Side chains at the interface between a nanobody and ImpA

The target is the bacterial protein ImpA, or possibly one domain of it, with this sequence: MNPPFDIPAVDTKPVSNMYSDKVPAGFPSPAADYAERPLDLNDYCIKKPAATFFVRAQGDSMRGVGIYDNDLLVVDRSLSAAHRRIVIAVVDGEFTVKRLDLSDPDRPVLRAENPEYQDIHLKDGNELQIFGVVRNVIHSTLDV

The site lies mainly on beta strands, including the target's T52 to R56, V90, F95, Q129 and F131. Neighbouring loops add residues such as P49, A51, R77 and E127, so the surface mixes hydrophobic side chains with charged ones.

The binder is a nanobody that starts from this sequence: EVQLVESGGGLVQAGGSLRLSCVASGIDIENLLLAWYRQPPGNERDWVATIALDFTKYADSVKGRFTVSRDNAKNTLYLQMNSLEPEDTATYYCWDQLYDIWGQGTLVTVSS

Co-folded model of the target and the binder:
């Protein structure tokens, strides 16, 4: 999928219906009827287009939840930045992807999901700017 | 194929204004996270402003003086710079987070 907002109209049926939804191997012939049902990845991932933007994950700090370096992240500003959600944040001008920890609402923490990385503890006077909530992660398997 | 091209830099007197443009080609900018950076002479590149959708964030040094915006129909990112000071002298770059693409830069010189 091309992440810019000239997202191509996915033909209802490219040669592969299944860039993001996989049909199990060995699915019976009646599955041919289901496999011919159109799947539009944009409809699946983009619930509120006017509130949706895309970023690339950088680094491995979120590996524990299946987010790897260079994954495409679908970010939705219409979702609330609630406790334990994975968010895009800017801290002192630096973009980051973390899990939001609001166990103490007066002292938010941005948690890494990788034990080799440190959490970001916001000090008094720092402002946490949440750009949106990560709704989907798209990981390419062609480079493994 | 994806390119960002800045323009609008030049020489301006302190207290003056300039508007920088960054025209994108090969991508649509509407749903991208975009930013402006600047590199003062002999110094490292500093963050200036970020925009995603209608959400904006600014470095403290430019808050209240600079405004980032975009025109999706023209596929162009803007930086309006007001009340310019000599310390704003730098080469200004636009940046696209998704493709990690930088423009070539446009020089702004603010004289006292």
């Amino acid at each position: 999928m091309n992440p810019p907002f000239d997202i191509p109209a996915v033909d209802t049926k490219p040669v592969s219906n299944m860039y993001s939804d996989k049909v199990p191997a060995g699915f019976p012939s009646p599955a041919a009827d289901y496999a011919e049902r159109p799947l539009d990845l944009n409809d699946y991932c983009i619930k509120k287009p006017a509130a949706t933007f895309f970023v690339r994950a950088q680094g491995d700090s979120m590996r524990g939840v299946g987010i790897y370096d260079n994954d495409l992240l679908v970010v939705d500003r219409s979702l609330s930045a609630a406790h334990r959600r994975i968010v895009i944040a800017v801290v002192d001008g630096e973009f980051t992807v973390k899990r939001l920890d609001l166990s103490d609402p007066d002292r938010p923490v941005l948690r890494a999901e990788n034990p080799e990385y440190q959490d970001i503890h916001l000090k008094d006077g720092n402002e946490l700017q949440i750009f949106g909530v990560v709704r989907n992660v798209i990981h390419s398997t062609l480079d493994v | 194929e994806v390119q960002l091209v800045e323009s609008g830099g030049g020489l301006v007197q302190a207290g003056g204004s300039l508007r920088l443009s960054c025209v994108a080609s090969g991508i649509d900018i509407e749903n991208l996270l975009l930013a402006w950076y600047r590199q003062p002479p002999g110094n490292e590149r500093d963050w200036v402003a970020t925009i995603a959708l209608d959400f904006t964030k600014y470095a403290d040094s430019v808050k209240g003086r600079f405004t980032v915006s975009r025109d999706n129909a023209k596929n162009t990112l803007y930086l309006q710079m007001n009340s310019l000071e000599p310390e704003d002298t730098a080469t200004y770059y636009c940046w696209d987070q998704l493709y990690d693409i930088w423009g070539q830069g446009t020089l702004v010189t603010v004289s006292s």

Numbering is sequential along each chain and follows no antibody scheme. Nothing here is measured, and all structures and outcomes are computed predictions. Each trial alters the baseline, meaning the best design so far, and is compared with it.

Does Y to V at position 99 make the nanobody a better binder? No, predicted binding is about the same. Neither side chain keeps steady contact with the target from this CDR3 position, which suggests that the ring is dispensable. The baseline keeps Y99.

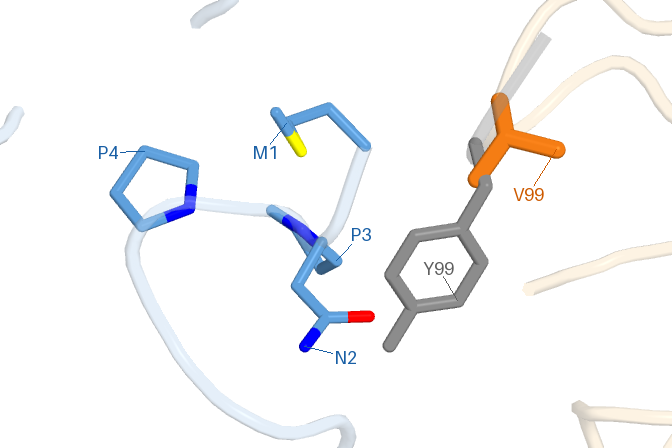
Y to V at binder position 99, with the old side chain in gray, the new one in orange and the target's M1, N2, P3 and P4 in blue. In every panel, a dashed line is a polar contact in that particular model; the discussion ignores those that don't recur across predictions.

Do E to S at position 30 and K to I at position 57 help the binder stick to the target? Yes, they improve predicted binding. In CDR2, K57 forms a salt bridge with the target's E127 and lies against Q129. With isoleucine there, the pose shifts and the side chain meets the target's V90 and F131, a hydrophobic pair that plausibly suits it. Position 30, in CDR1, has no lasting contact before or after, but this trial cannot divide the credit. Both substitutions enter the baseline.

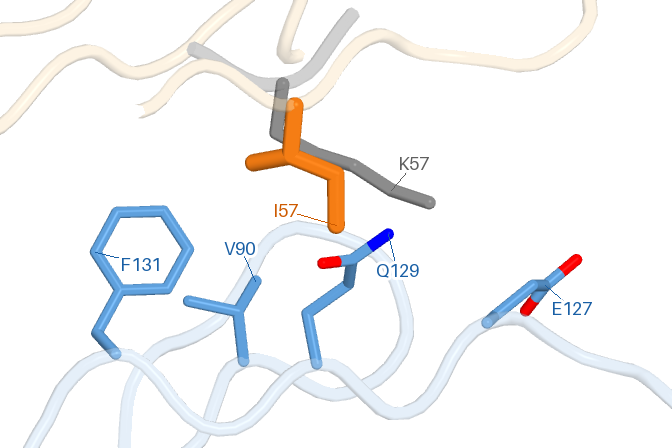
K to I at binder position 57, with the target's V90, E127, Q129 and F131.

Is F to Y at position 55 likely to gain or lose affinity? Likely neither, as predicted affinity holds. The CDR2 ring still rests on the target's R77 and, in a shifted pose, also reaches F131, while the binder's L33 picks up the target's F95. These extra contacts bring no clear benefit, and the baseline keeps F55.

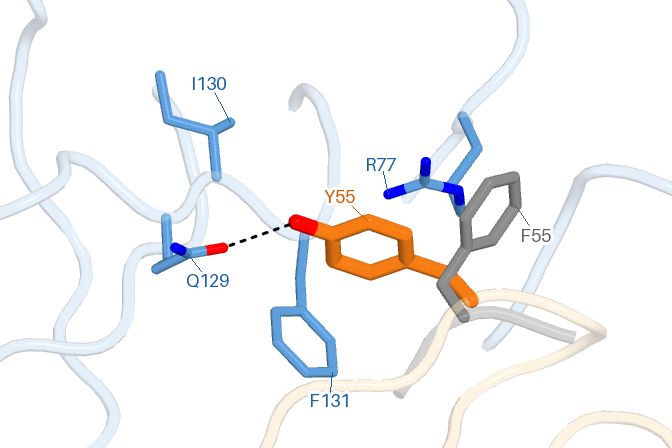
F to Y at binder position 55, with the target's R77, Q129 and F131.

Does Q to H at position 97 make this a weaker binder? Yes, it is predicted to be much weaker. In CDR3, Q97 lies against the target's V55 and R56 and hydrogen bonds to the R56 backbone. Histidine keeps that bond and the V55 contact, but loses the packing against R56 as the pose moves. A rigid ring may fit here less well than a flexible amide. Q97 stays.

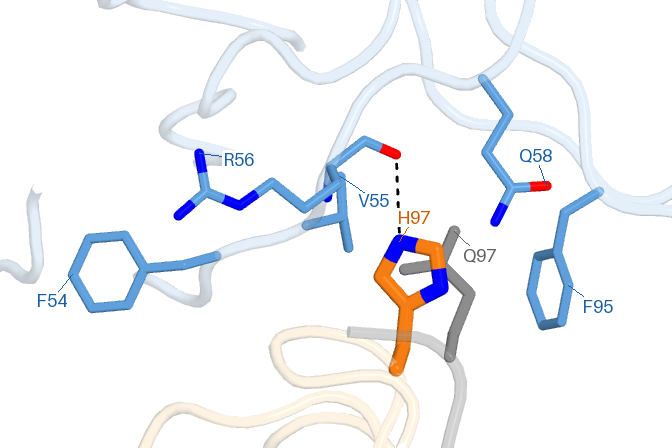
Q to H at binder position 97, with the target's V55, R56 and F95.

Do L to E at position 33 and W to I at position 95 damage the interface? Yes, predicted binding suffers badly, and the variant cannot be placed reliably on the target. L33, in CDR1, normally sits against the target's F53 and V55, where burying a charge would probably be costly. W95, in CDR3, has no steady contact but might support the nanobody's own structure. Either substitution could be responsible, and neither is kept.

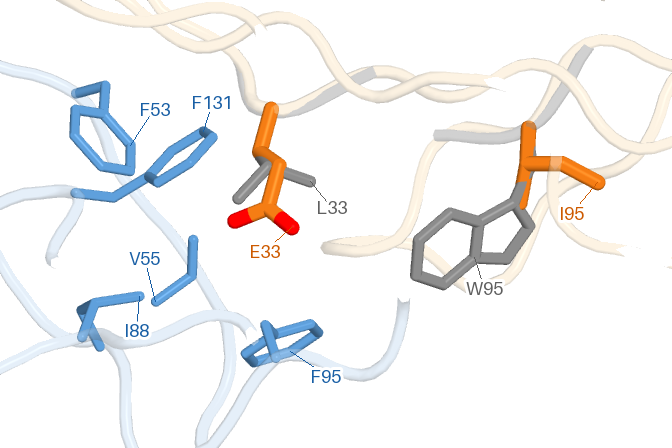
L to E at binder position 33 and W to I at position 95, laid onto the baseline's pose beside the target's F53, V55, F95 and F131.

What is the verdict on F to G at position 55 with Q to S at position 97? The pair is predicted to be detrimental. G55 only grazes the target's R77 and F131, and S97 merely brushes F54 to R56, without glutamine's hydrogen bond. The binder's D54 gains a salt bridge to the target's R77, apparently too little to compensate. The baseline is unchanged.

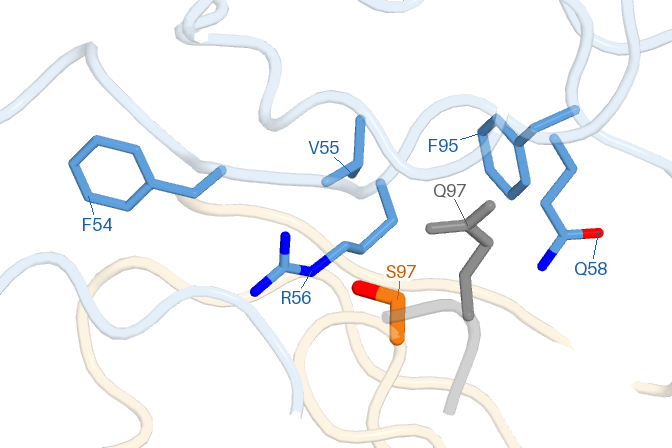
Q to S at binder position 97, with the target's F54, V55 and R56.

Do L to F at position 98 and Y to R at position 99 make a better binder? No, the prediction is a far worse one, with no dependable pose. In the baseline, L98 of CDR3 leans on the target's R56. A bulkier ring or a new positive charge near that arginine might interfere, but there are no reliable contacts to tell which. Both substitutions are dropped.

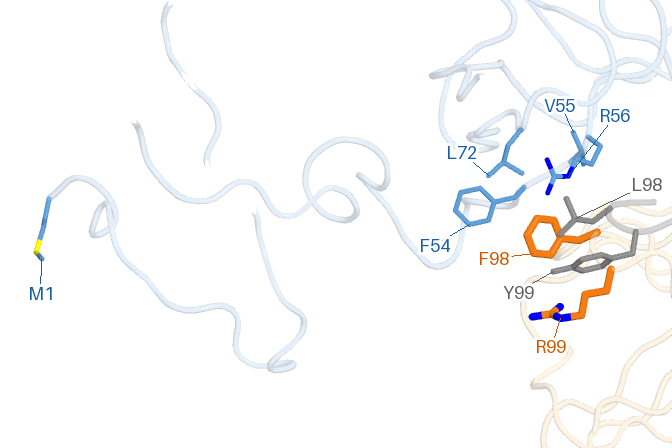
L to F at binder position 98 and Y to R at position 99, with the target's F54, R56 and L72.

Does Q to H at position 97, together with Y to W at position 99, help the binder stick? No, it makes predicted binding worse. The pose shifts, and H97 again keeps the bond to the target's R56 backbone while losing its packing on that residue. W99 just skims R56. The loss is milder than with histidine alone, so tryptophan may offset some harm, but the baseline stands.

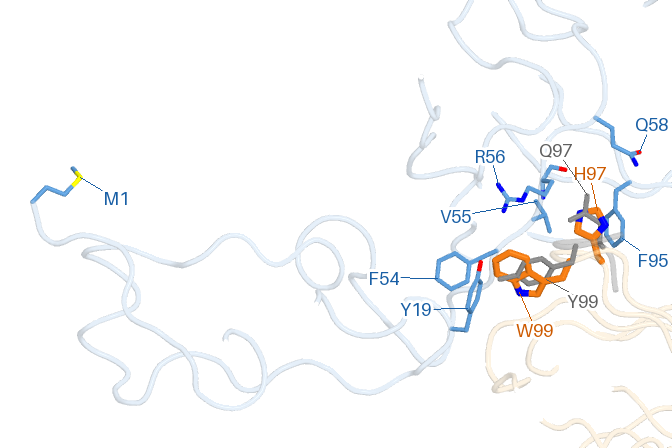
Q to H at binder position 97 and Y to W at position 99, with the target's V55, R56 and Q58.

Should L to Y at position 98 gain or lose affinity? Neither, as computed affinity stays about level. Tyrosine adds a hydrogen bond to the target's R56 and reaches F54 and L72, and the binder's L33 gains the target's F95 and F131. However, the pose shifts, N31 loses its bond to the target's P49, and L53 leaves the target's R77. The gains and losses may cancel, and L98 remains.

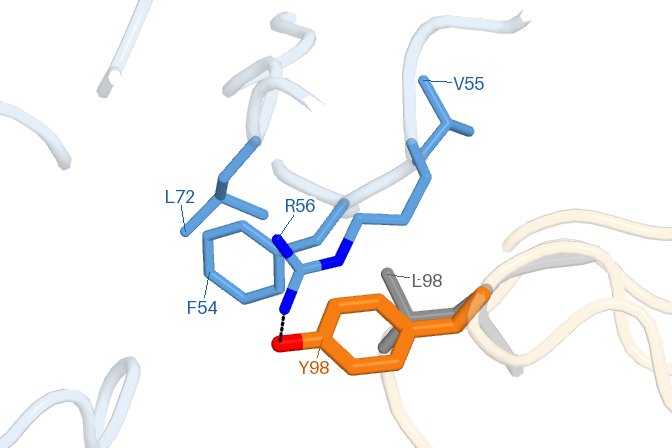
L to Y at binder position 98, with the target's F54, R56 and L72.

Do L to F at position 53 and Y to F at position 99 weaken the binder? Yes, modelled binding is far weaker. L53, in CDR2, nestles against the target's A50 to F53 and R77, whereas phenylalanine loses A51 and T52. The interface rearranges: the binder's F55 moves from the target's R77 to V90 and F95, and I57 leaves the target's F131. F99 has no steady contact, making position 53 the likelier cause. Neither substitution is kept.

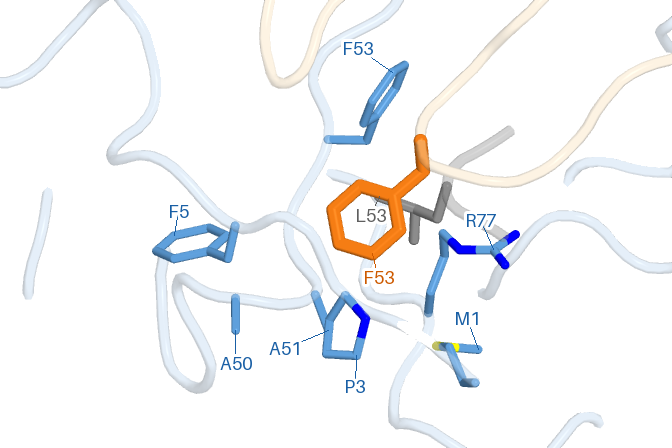
L to F at binder position 53, with the target's A50, A51, F53 and R77.

Do N to S at position 31 and F to Q at position 55 harm the interface? No, binding is expected to hold. In CDR1, S31 keeps the backbone pairing with the target's F54 but loses asparagine's hydrogen bonds to the backbone of P49 and T52. In the shifted pose, Q55 hydrogen bonds to the target's R77 and touches Q129 and F131, while the binder's T56 gains a backbone hydrogen bond with Q129. One change may balance the other, and the baseline stays as it is.

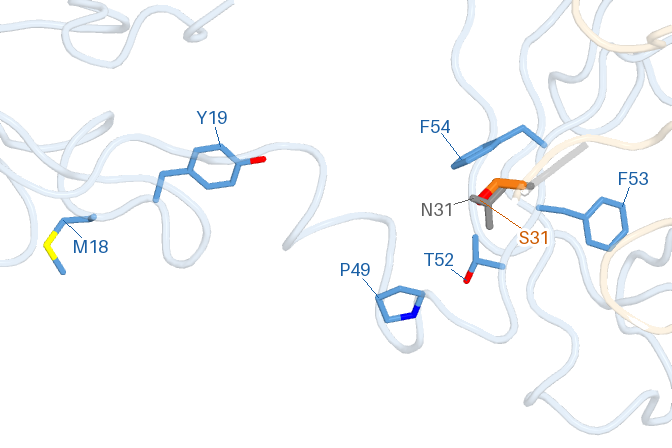
N to S at binder position 31, with the target's P49, T52 and F54.

What is the verdict on L to F at position 53 alone? It is predicted to be strongly detrimental. The ring still touches the target's A50 to F53 but loses R77, the pose moves, and the binder's N31 loses its bond to the target's P49. This substitution is enough by itself to cause a large loss, probably because the ring is too bulky for the space. L53 stays.

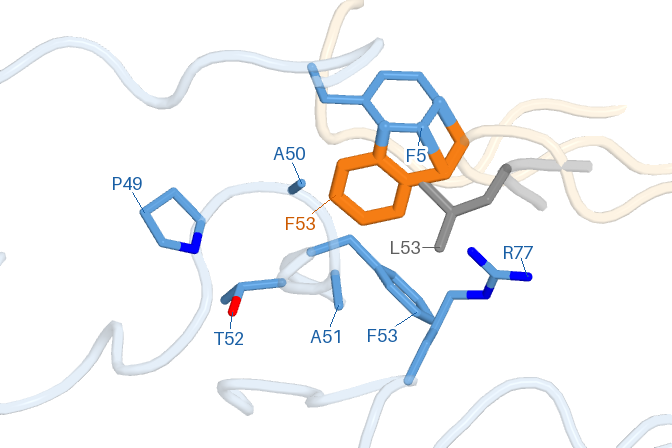
L to F at binder position 53, with the target's P49 to F53 and R77.

Does F to A at position 55 make a better binder? Yes, it is predicted to. Alanine keeps contact with the target's R77 and adds F131. As the pose shifts, the binder's T56 gains a backbone hydrogen bond with the target's Q129, and L53 lets go of the target's A50. Removing the ring may let CDR2 settle more snugly, although the same bond appears with S31 and Q55 without an overall gain. A55 joins the baseline.

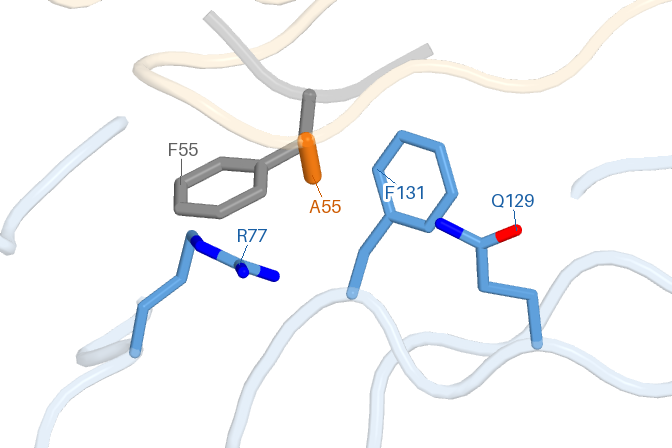
F to A at binder position 55, with the target's R77, Q129 and F131.

Do N to D at position 31 and L to P at position 33 help the binder stick? No, predicted binding is far worse, and no trustworthy pose emerges. Aspartate lacks the amide that lets N31 donate hydrogen bonds to the target's backbone. Proline may distort CDR1 and give up leucine's fit against the target's F53 and V55. The two effects cannot be separated, and both substitutions are discarded.

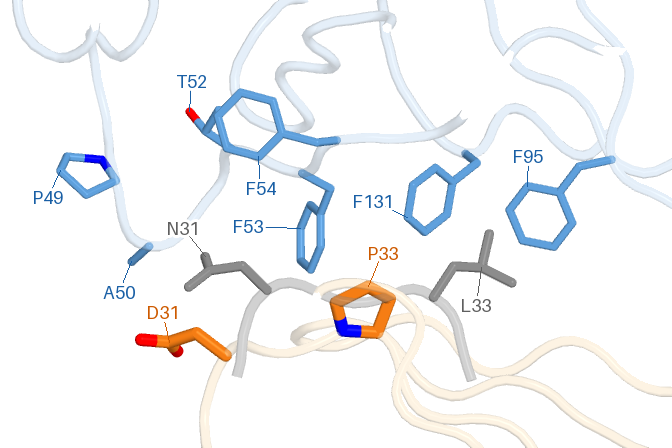
N to D at binder position 31 and L to P at position 33, with the target's P49, T52, F53 and F54.

Is I to Y at position 57 likely to gain or lose affinity? It is predicted to lose a great deal. Tyrosine meets the same target residues as isoleucine, V90, Q129 and F131, while F131 loses contact with the binder's A55 and gains L33. These contacts do not explain so large a drop, though crowding is possible. I57 stays.

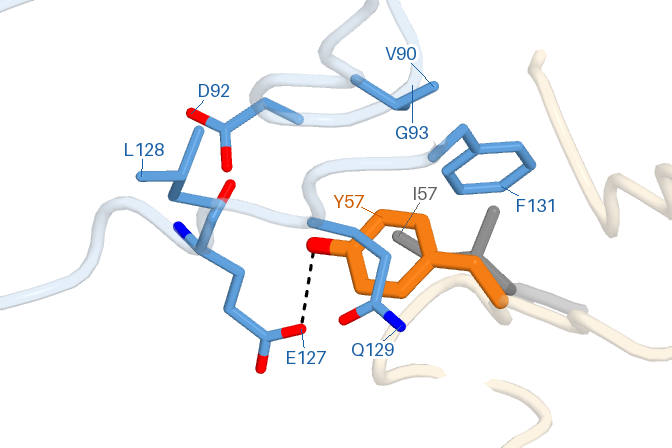
I to Y at binder position 57, with the target's V90, E127, Q129 and F131.

Do L to I at position 53 and Y to F at position 99 weaken the binder? No, predicted binding is essentially unchanged. Isoleucine keeps leucine's contacts with the target's A51, T52, F53 and R77 and adds A50, while F99 makes no lasting contact. An aliphatic side chain of the same size seems to fit where a ring does not. The baseline is retained.

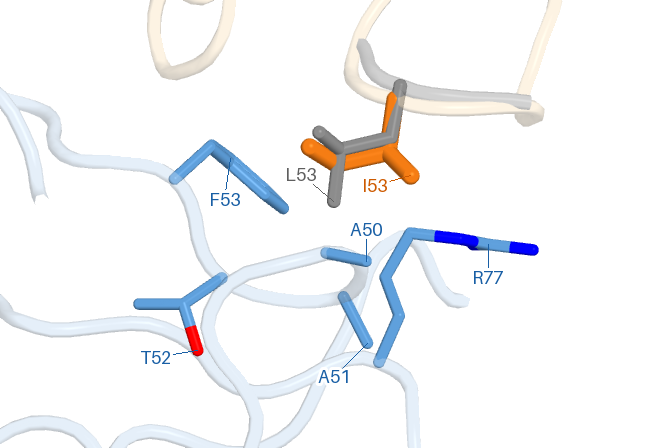
L to I at binder position 53, with the target's A50 to F53 and R77.

Does Q to S at position 97, on its own, damage the interface? Yes, predicted binding suffers greatly. Serine makes only glancing contact with the target's F54 to R56, and seems too short to reproduce glutamine's packing on V55 and bond to the R56 backbone. The binder's L98 gains a backbone hydrogen bond with the target's R56 but loses F54 and V55. Q97 is kept.

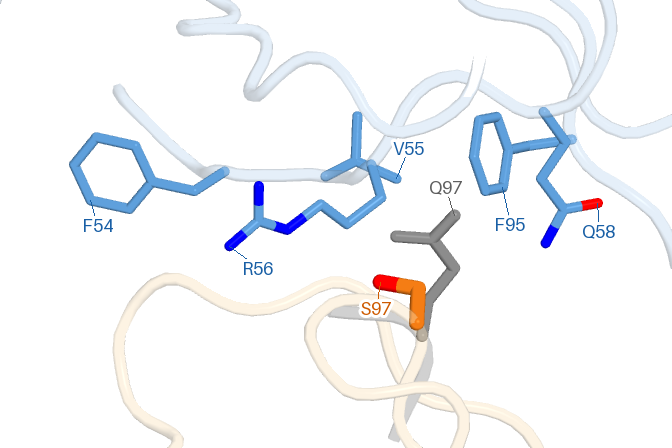
Q to S at binder position 97, with the target's F54, V55, R56 and F95.

The best design overall carries E to S at position 30, F to A at position 55 and K to I at position 57. It is predicted to bind far better than the starting nanobody, with moderate confidence in the modelled interface. Its sequence is: EVQLVESGGGLVQAGGSLRLSCVASGIDISNLLLAWYRQPPGNERDWVATIALDATIYADSVKGRFTVSRDNAKNTLYLQMNSLEPEDTATYYCWDQLYDIWGQGTLVTVSS

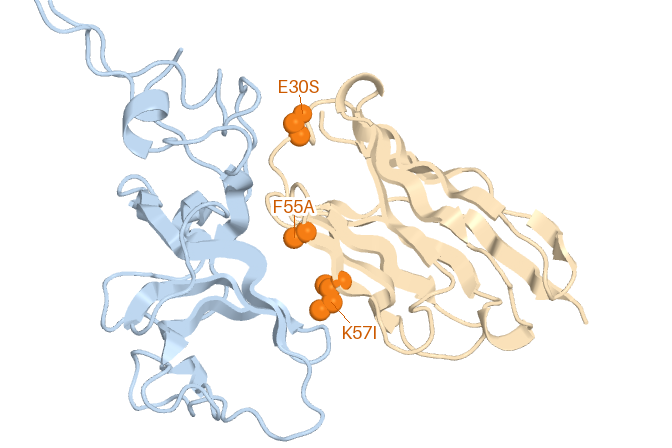
The whole final complex, with the target in pale blue, the binder in pale orange and the side chains that differ from the start as orange spheres.

The predictions favor a binder that holds the target's T52 to R56 strand through both backbone hydrogen bonds and hydrophobic packing. The binder's N31 and Q97 supply the bonds, while L33, L53 and L98 supply much of the packing. Position 97 does best with glutamine, position 53 with leucine or isoleucine, and position 98 accepts leucine or tyrosine. Against the target's R77, V90, Q129 and F131, the favored combination is a small alanine at binder position 55 and a compact, hydrophobic isoleucine at 57, with D54 pairing with R77 and T56 bonding to Q129.

The predictions argue against phenylalanine at binder position 53, tyrosine at 57, and histidine or serine at 97. Aspartate at 31, glutamate or proline at 33, isoleucine at 95, and phenylalanine at 98 with arginine at 99 are also suspect, though they appear only in paired substitutions. On this surface, the fit of a side chain seems to matter more than its bulk or the extra contacts it makes.